User: What surface does this antibody Fv cover on WbnH, an O-antigen biosynthesis acetyltransferase from Gammaproteobacteria?

Target: MNKIEINPSLIKELLEKVDNEFQPRLSSKVNLTEYACKLNDKAVLFVELDKEILIGLCAVYMSDRIQLQAYLSMLAVDPEYRGKGFAKKLILDMESTVRDNGFKTIRLEVYKTNEGALSMYLKLNYIIIDSTENSIFLQKEF

Starting binder: VH: QITLKESGPTLVKPTQTLTLTCTFSGFSEDPARITISWIRQPPGKALEWLASIYVFNFAYYNPSLKSRLTVTKDTSKNQVVLTMTNMDPVDTATYYCARLEENSFVYWGQGTLVTVSS VL: DIQMTQSPSSLSTSVGDRVTITCRASQDSGGDVAWYQQKPGKAPKLLIYDTDKLQSGVASRFSGSGSGTDFTFTISSLQPEDVATYFCQQNDGIIATFGQGTKLEIK

Backbone model:
């Protein structure tokens, strides 16, 4: 498990590399510096490093103690490191931690246009529970 | 007892539109969350996935056939309807509906042979 | 799009023999493979899911293994009722792709 506090600038750098893959762009919705700090402060982080370079990040909120529902806020892999299983490893590590901490479910949102992410979550046995005009909501139960 | 059953015409003419209905029953889950797929098999040939339909009529289609396919789900009737336009003799096949669970087709209907001929 | 290539296309062997069928994916999607049995005039029946897990109610002589692009289905001791065509299937999360089938005969 790669739960660590890391330099928020590393998170920001990774987010900048993947920014254009969001529709709308992530930077058009949030200040990336502030968002990186929020993830570092508020989320449980799972990371992959290549030496000093952050190449993968999974950020999950585990604060809902009433419904025992975790919320996956961010999953990003450096484009140059894709196709090597890092996203799957990060998700599986996150799932183990969420389950071991007594949470019952994990929820997340994927834009309908992001078929790559949707494909990955479906292969990991997430279930589509809701759909809006632009988004699909997925859940996994333990 | 879990069942799936395909119904519809067994003979269509070239250029006509095929409409098939899958009626499913016996599942304990909310019908809206039952994912149904359509799969066909030409005589003596491999299975070919056509489409999968999820909640709220959210569906994915085989890219090579996408322009010809539409699926809809009516949860009040426990039915999924496949529409395939511009039928051709090469579309002659047994058409199955199946329940997709965790990336595998666990429950299958008996299939219906659809022949496309003048 | 992933292509699944099965080998062999047909196989004739004796009751009690070990049978091995392979499936190769054209690329590594990270997806698992399912194996189906289909008898003439019948729908496919799921035997193995998630590459190596036995479906409920399926005989233990059937097994699966593999990873990456290479997957194997095994019948440890062939029985007369196992005469059928066998198909592999991979799902990339959205698109399902089937192998072309292996026809298994006895004698």
């Amino acid at each position: 498990m790669n739960k660590i506090e890391i330099n928020p600038s590393l998170i920001k750098e990774l987010l900048e590399k993947v920014d254009n893959e969001f529709q709308p762009r992530l930077s058009s919705k949030v200040n990336l510096t502030e968002y990186a700090c929020k993830l570092n402060d508020k989320a449980v982080l799972f990371v992959e490093l290549d030496k000093e370079i952050l190449i993968g990040l999974c950020a999950v909120y585990m604060s809902d103690r009433i419904q025992l529902q975790a919320y996956l806020s961010m999953l990003a892999v450096d484009p140059e490191y894709r196709g090597k299983g890092f996203a799957k490893k990060l998700i599986l590590d996150m799932e183990s931690t969420v389950r071991d901490n007594g949470f019952k479910t994990i929820r997340l949102e994927v834009y309908k246009t992001n078929e790559g992410a949707l494909s990955m979550y479906l292969k990991l046995n997430y279930i589509i529970i809701d759909s809006t005009e632009n988004s699909i909501f997925l859940q996994k139960e333990f | 007892q879990i069942t799936l059953k395909e119904s519809g015409p067994t003979l269509v003419k070239p250029t006509q539109t095929l409409t098939l209905t899958c009626t499913f029953s016996g599942f304990s889950e909310d019908p809206a969350r039952i994912t149904i797929s359509w799969i066909r098999q030409p005589p003596g040939k491999a299975l070919e996935w056509l489409a999968s339909i999820y909640v709220f009529n959210f569906a994915y289609y085989n890219p090579s056939l996408k322009s010809r396919l539409t699926v809809t789900k009516d949860t009040s009737k426990n039915q999924v309807v496949l529409t395939m336009t511009n039928m051709d003799p090469v579309d002659t096949a047994t058409y199955y509906c199946a329940r997709l669970e965790e990336n595998s087709f666990v429950y299958w209907g008996q299939g219906t042979l659809v022949t496309v001929s003048s | 799009d992933i292509q699944m290539t099965q080998s062999p296309s047909s196989l004739s062997t004796s009751v009690g023999d070990r049978v091995t069928i392979t499936c190769r994916a054209s690329q590594d999607s990270g997806g698992d493979v399912a194996w189906y049995q289909q008898k003439p005039g019948k729908a496919p029946k799921l035997l193995i899911y998630d590459t190596d897990k036995l479906q409920s109610g399926v005989a233990s002589r059937f097994s699966g293994s593999g990873s990456g692009t290479d997957f194997t289905f095994t019948i440890s001791s062939l029985q007369p009722e196992d005469v059928a065509t066998y198909f592999c299937q991979q799902n990339d999360g959205i698109i399902a792709t089937f192998g072309q089938g292996t026809k298994l005969e006895i004698k």

Model: It covers a helix carrying L118, S119, L122 and K123, the loop at N125, and a strand running through I128, I129 and D130. All structures and binding effects here come from computation rather than laboratory measurement. Binder residues are marked HC for heavy chain or LC for light chain, and unmarked residues are the target's. Numbering is sequential along each chain, not by an antibody scheme.

User: LC I94, in CDR-L3, rests against S119. Does LC I94F weaken the predicted interaction?

Model: No, the modelled interaction tightens greatly, and this variant becomes the running best. The ring reaches L118, L122 and I128, probably covering a hydrophobic patch between helix and strand. Nearby, LC D92 trades its backbone hydrogen bond to S119 for a salt bridge with K123.

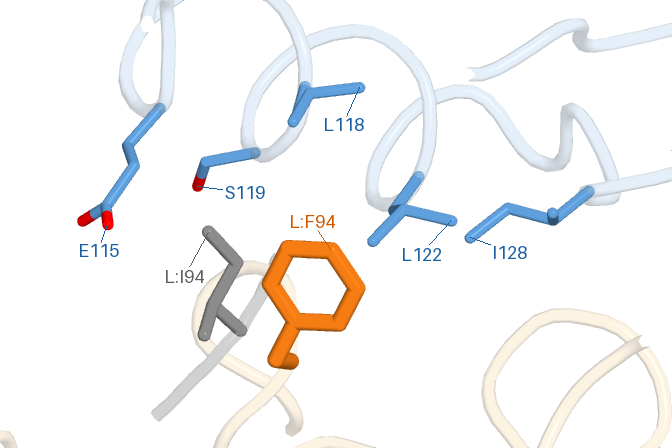
LC I94F, with the old side chain gray, the new one orange, and target E115, L118, S119, L122 and I128 blue. These views use one predicted model apiece and draw its polar contacts as dashes; the text counts only contacts that most of the models share.

User: LC F94 now lies against L118, L122 and I128. True or false: with LC F94N, predicted binding falls below the running best.

Model: True, it is predicted to bind far less well. No reliable pose emerges, plausibly because a small polar amide cannot replace the ring on those hydrophobic side chains.

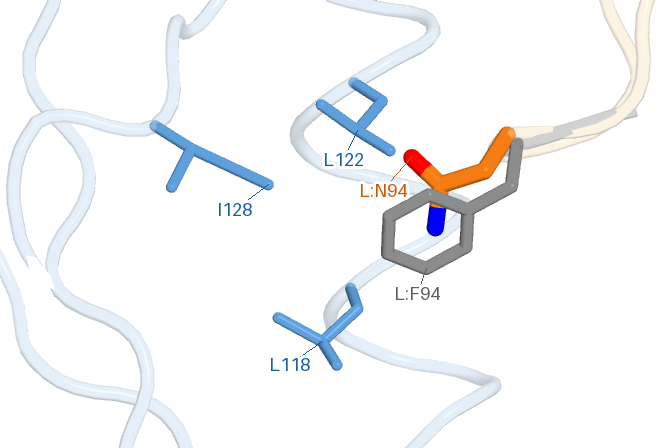
LC F94N laid onto the earlier design's pose, with target L118, L122 and I128.

User: HC Y60, in CDR-H2, only grazes E115. Say whether HC Y60R hurts or helps.

Model: It hurts predicted binding badly, and the binder's placement becomes uncertain. Arginine might seem a natural partner for glutamate, and the tyrosine's slight contact does not explain so large a loss.

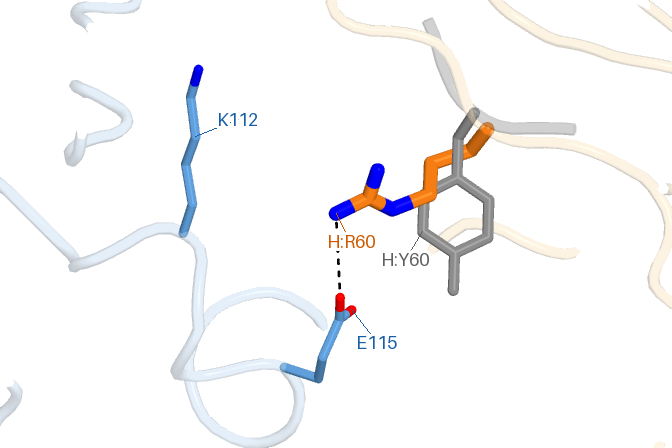
HC Y60R, with target K112 and E115.

User: Does LC F94W, which enlarges the ring touching L118, L122 and I128, weaken the interaction?

Model: Yes, the computed interaction is much weaker, with no dependable binding geometry. Tryptophan is also aromatic and largely hydrophobic, so its bulk or shape is the likely problem.

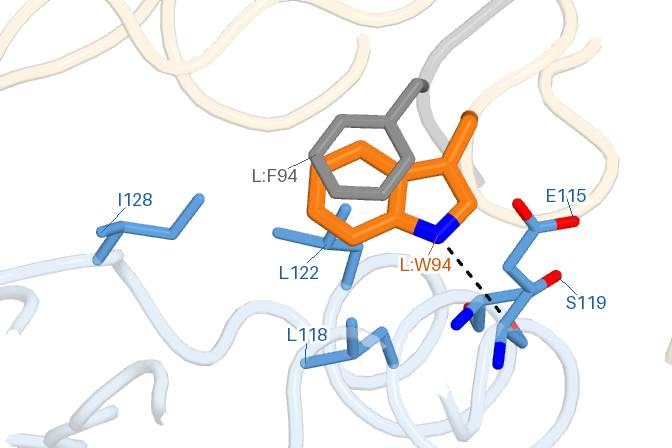
LC F94W, with target E115, L118, S119, L122 and I128.

User: LC G93, in CDR-L3, brushes S119, L122 and K123. True or false: LC G93S binds less well than the running best.

Model: True, predicted binding is far worse, and the pose is unresolved. There may be no room for a side chain so near the helix, or the loop may need a backbone shape that glycine adopts more easily.

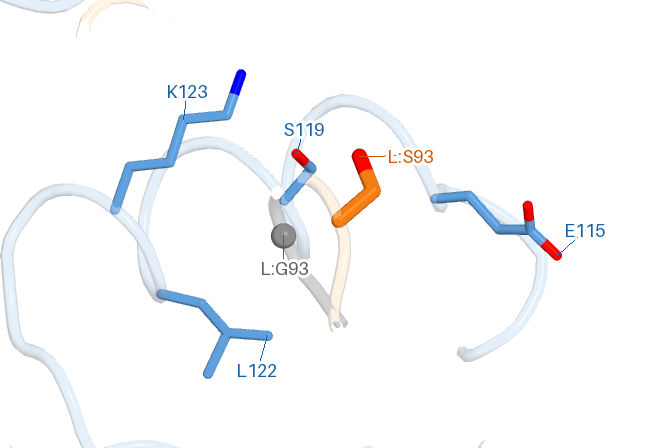
LC G93S laid onto the earlier design's pose, with target E115, S119, L122 and K123.

User: HC V55, in CDR-H2, sits against I129 and D130 on the strand. Does HC V55I hurt or help?

Model: It hurts severely in the prediction, leaving no trustworthy pose. Isoleucine adds only a methylene group, which suggests a closely fitted site.

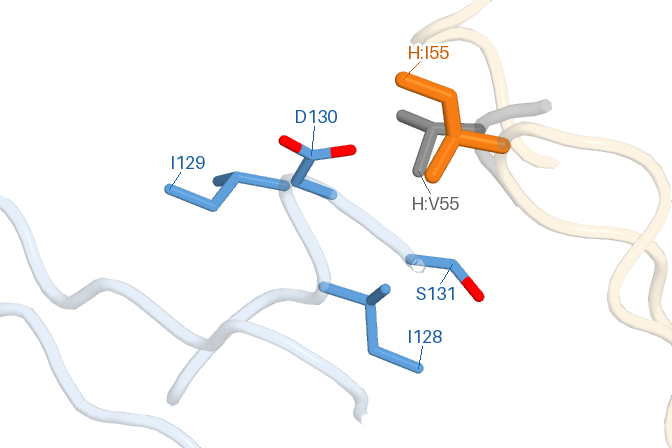
HC V55I, with target I128, I129, D130 and S131.

User: LC D32, in CDR-L1, makes no consistent contact with the target. Does LC D32P weaken the interaction?

Model: No, the predicted interaction tightens, so the running best is now LC I94F + LC D32P. Proline settles against K123. Elsewhere, HC R33 gains a hydrogen bond to the I129 backbone, and HC F56 loses contact with D130. Proline may offer a nonpolar surface to the lysine's hydrocarbon stem while stiffening its own loop.

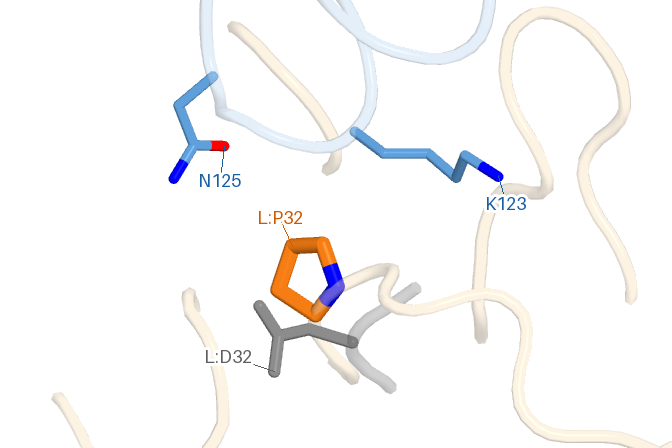
LC D32P, with target K123 and N125.

User: HC F56, in CDR-H2, leans on S131. True or false: with HC F56N, the binder no longer binds as well as the running best.

Model: False; it is expected to bind better, and HC F56N joins the running best. Asparagine hydrogen-bonds to D130 and the S131 backbone. HC F58 also gains contact with K112, while HC R33 loses its hydrogen bond to I129. This polar stretch of strand probably suits a compact residue better than a large hydrophobic ring.

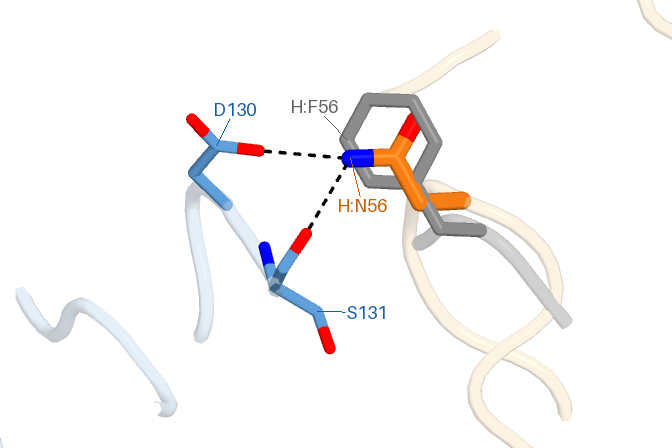
HC F56N, with target D130 and S131.

User: LC N91, in CDR-L3, has only glancing contact with K123. Say whether LC N91D hurts or helps.

Model: It hurts modelled binding a great deal. Aspartate still only skims K123, forming no salt bridge. LC D92 regains its backbone hydrogen bond to S119, but LC F94 loses I128. The added charge may shift the loop and unseat the ring, though these small changes do not fully explain the drop.

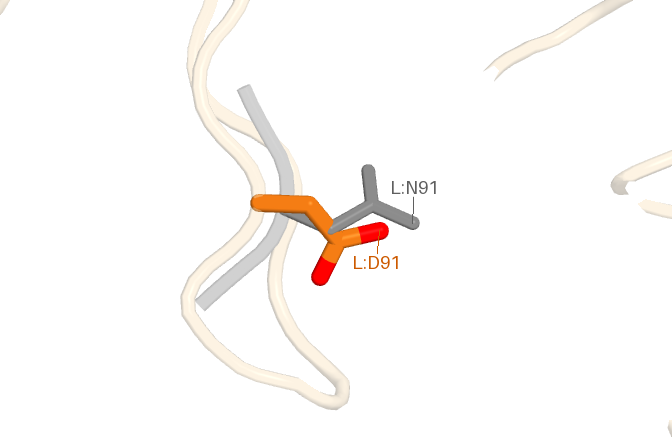
LC N91D, with no target residue close enough to be drawn.

User: HC E102, in CDR-H3, rests on N125. Does HC E102P weaken the interaction?

Model: No, the computed interaction is essentially unaffected, and the running best keeps glutamate. Proline retains the N125 contact and also reaches I127. The negative charge seems dispensable here, and the extra contact brings no net gain.

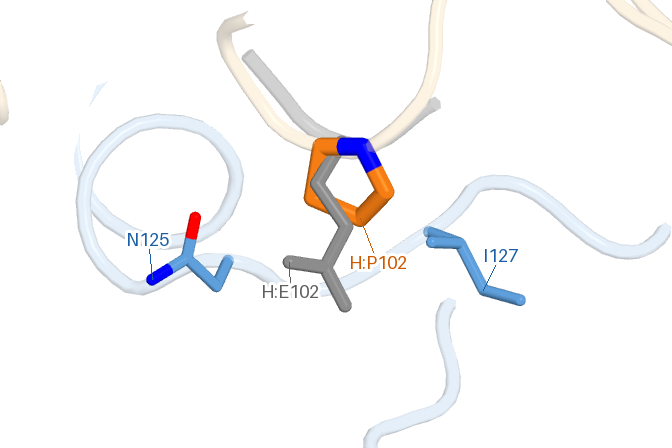
HC E102P, with target N125 and I127.

User: In the running best, HC V55 touches I129, D130 and S131. True or false: HC V55R makes binding worse.

Model: True, it is predicted to bind far less well, and the binder cannot be placed with confidence. Arginine could in principle pair with D130, but its long side chain probably does not fit where valine does.

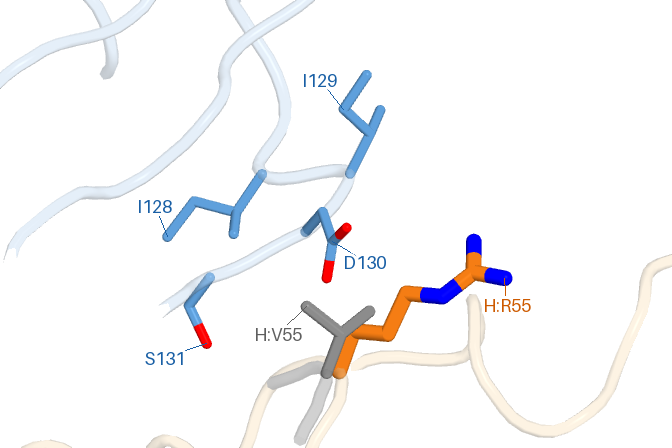
HC V55R, with target I128, I129, D130 and S131.

User: HC F58, in CDR-H2, nestles among K112, I128 and I136. Does HC F58E hurt or help?

Model: It sharply hurts predicted binding, and no convincing pose remains. Any attraction to K112 apparently cannot make up for removing the ring and putting a charge beside the isoleucines.

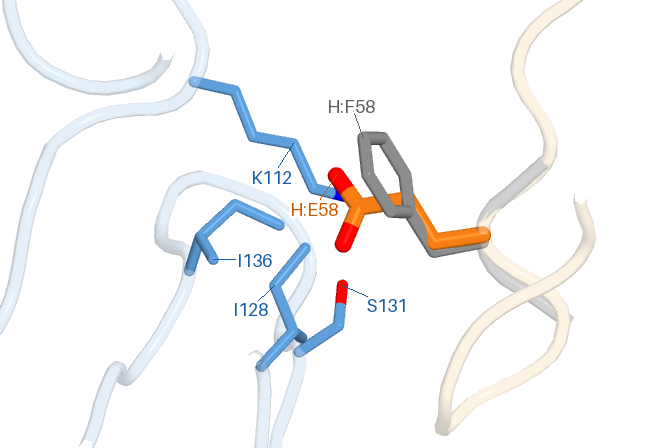
HC F58E laid onto the earlier design's pose, with target K112, I128, S131 and I136.

User: Does HC V55D, replacing the valine that meets I129, D130 and S131, weaken the interaction?

Model: Yes, it weakens the modelled interaction. Aspartate still lies against I129 and D130, and its backbone hydrogen-bonds to S131, but its negative charge sits close to that of D130. It seems small enough to fit, with repulsion the likely cost.

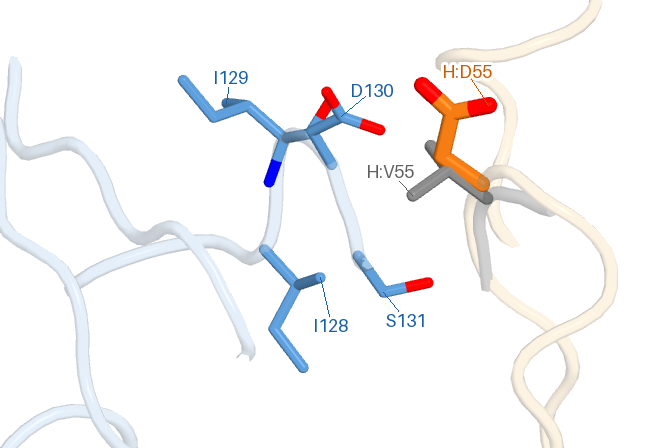
HC V55D, with target I128, I129, D130 and S131.

User: LC F94 still covers L118, L122 and I128. True or false: LC F94Y falls short of the running best.

Model: True, it is expected to bind less well. Tyrosine only brushes E115 and L122, although HC Y60 gains contact with L118. The added hydroxyl probably keeps the ring from settling into the hydrophobic patch.

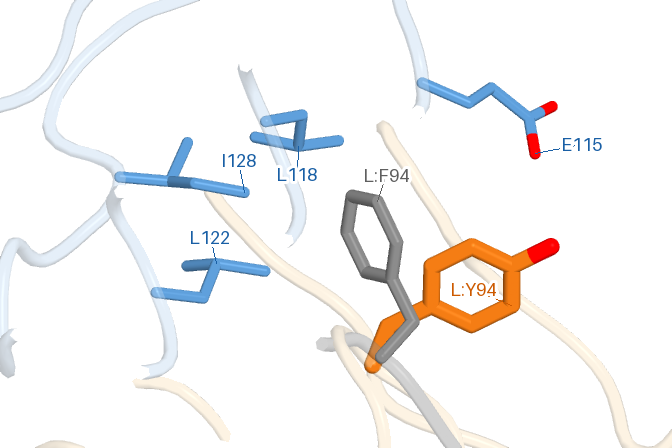
LC F94Y, with target E115, L118, L122 and I128.

User: HC N56 hydrogen-bonds to D130 and the S131 backbone. Say whether HC N56P hurts or helps.

Model: Neither; predicted binding is about the same, so asparagine stays. Proline has no lasting target contact, but HC N57 now hydrogen-bonds to the S131 backbone and HC R33 to the I129 backbone. HC V55 gains contact with I128, while HC F58 loses K112 and LC F94 loses I128. The asparagine's bonds thus look replaceable, and its advantage over phenylalanine may partly reflect removal of the bulky ring.

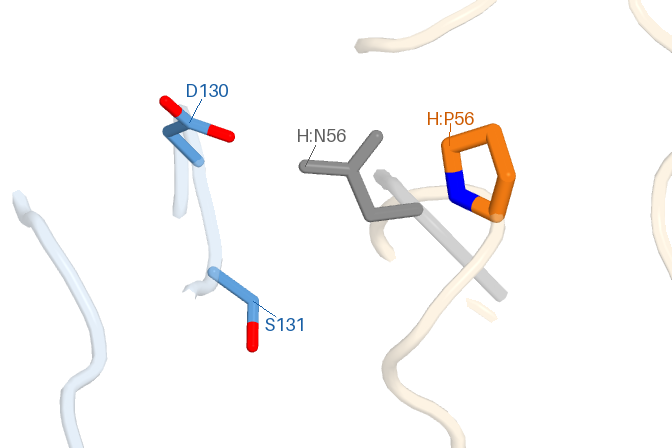
HC N56P, with target D130 and S131.

User: Which design is best overall?

Model: LC I94F + LC D32P + HC F56N, which is predicted to bind far better than the start and has a confidently modelled interface.

Final binder: VH: QITLKESGPTLVKPTQTLTLTCTFSGFSEDPARITISWIRQPPGKALEWLASIYVNNFAYYNPSLKSRLTVTKDTSKNQVVLTMTNMDPVDTATYYCARLEENSFVYWGQGTLVTVSS VL: DIQMTQSPSSLSTSVGDRVTITCRASQDSGGPVAWYQQKPGKAPKLLIYDTDKLQSGVASRFSGSGSGTDFTFTISSLQPEDVATYFCQQNDGFIATFGQGTKLEIK

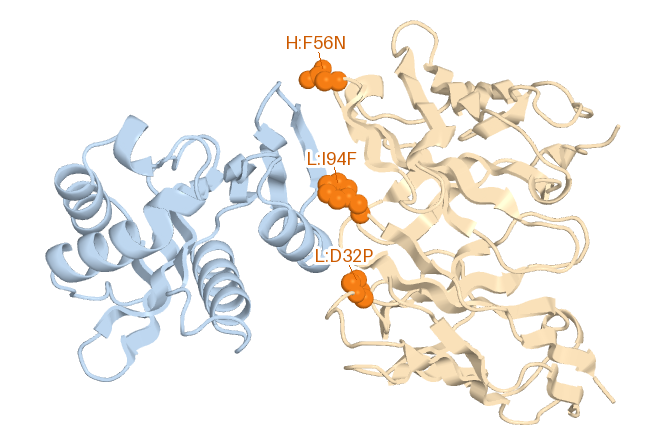
The final complex, with the target pale blue, the binder pale orange, and the side chains that differ from the start as orange spheres.

User: What does this target want from a binder?

Model: The predictions favor phenylalanines on the hydrophobic surface around I128, with LC F94 also covering L118 and L122, and HC F58 reaching K112 and I136. Along the strand, they favor valine at HC 55 and a compact residue, asparagine or proline, at HC 56. By the helix, they favor glycine at LC 93, whose backbone hydrogen-bonds to S119 in the final model, and proline at LC 32 against K123. HC 102 accepts glutamate or proline. Polar contacts surround this core, including LC D92 with K123 and both HC N103 and LC D50 with N125, though no variant tests them directly.

The predictions argue against a larger or more polar residue at LC 94, extra bulk or negative charge at HC 55, and serine at LC 93. They also discourage adding a charge merely because an opposite one lies nearby: HC Y60R, HC V55R, HC F58E and LC N91D are all computed to bind far worse. On this surface, close fit appears to matter more than new charge pairs.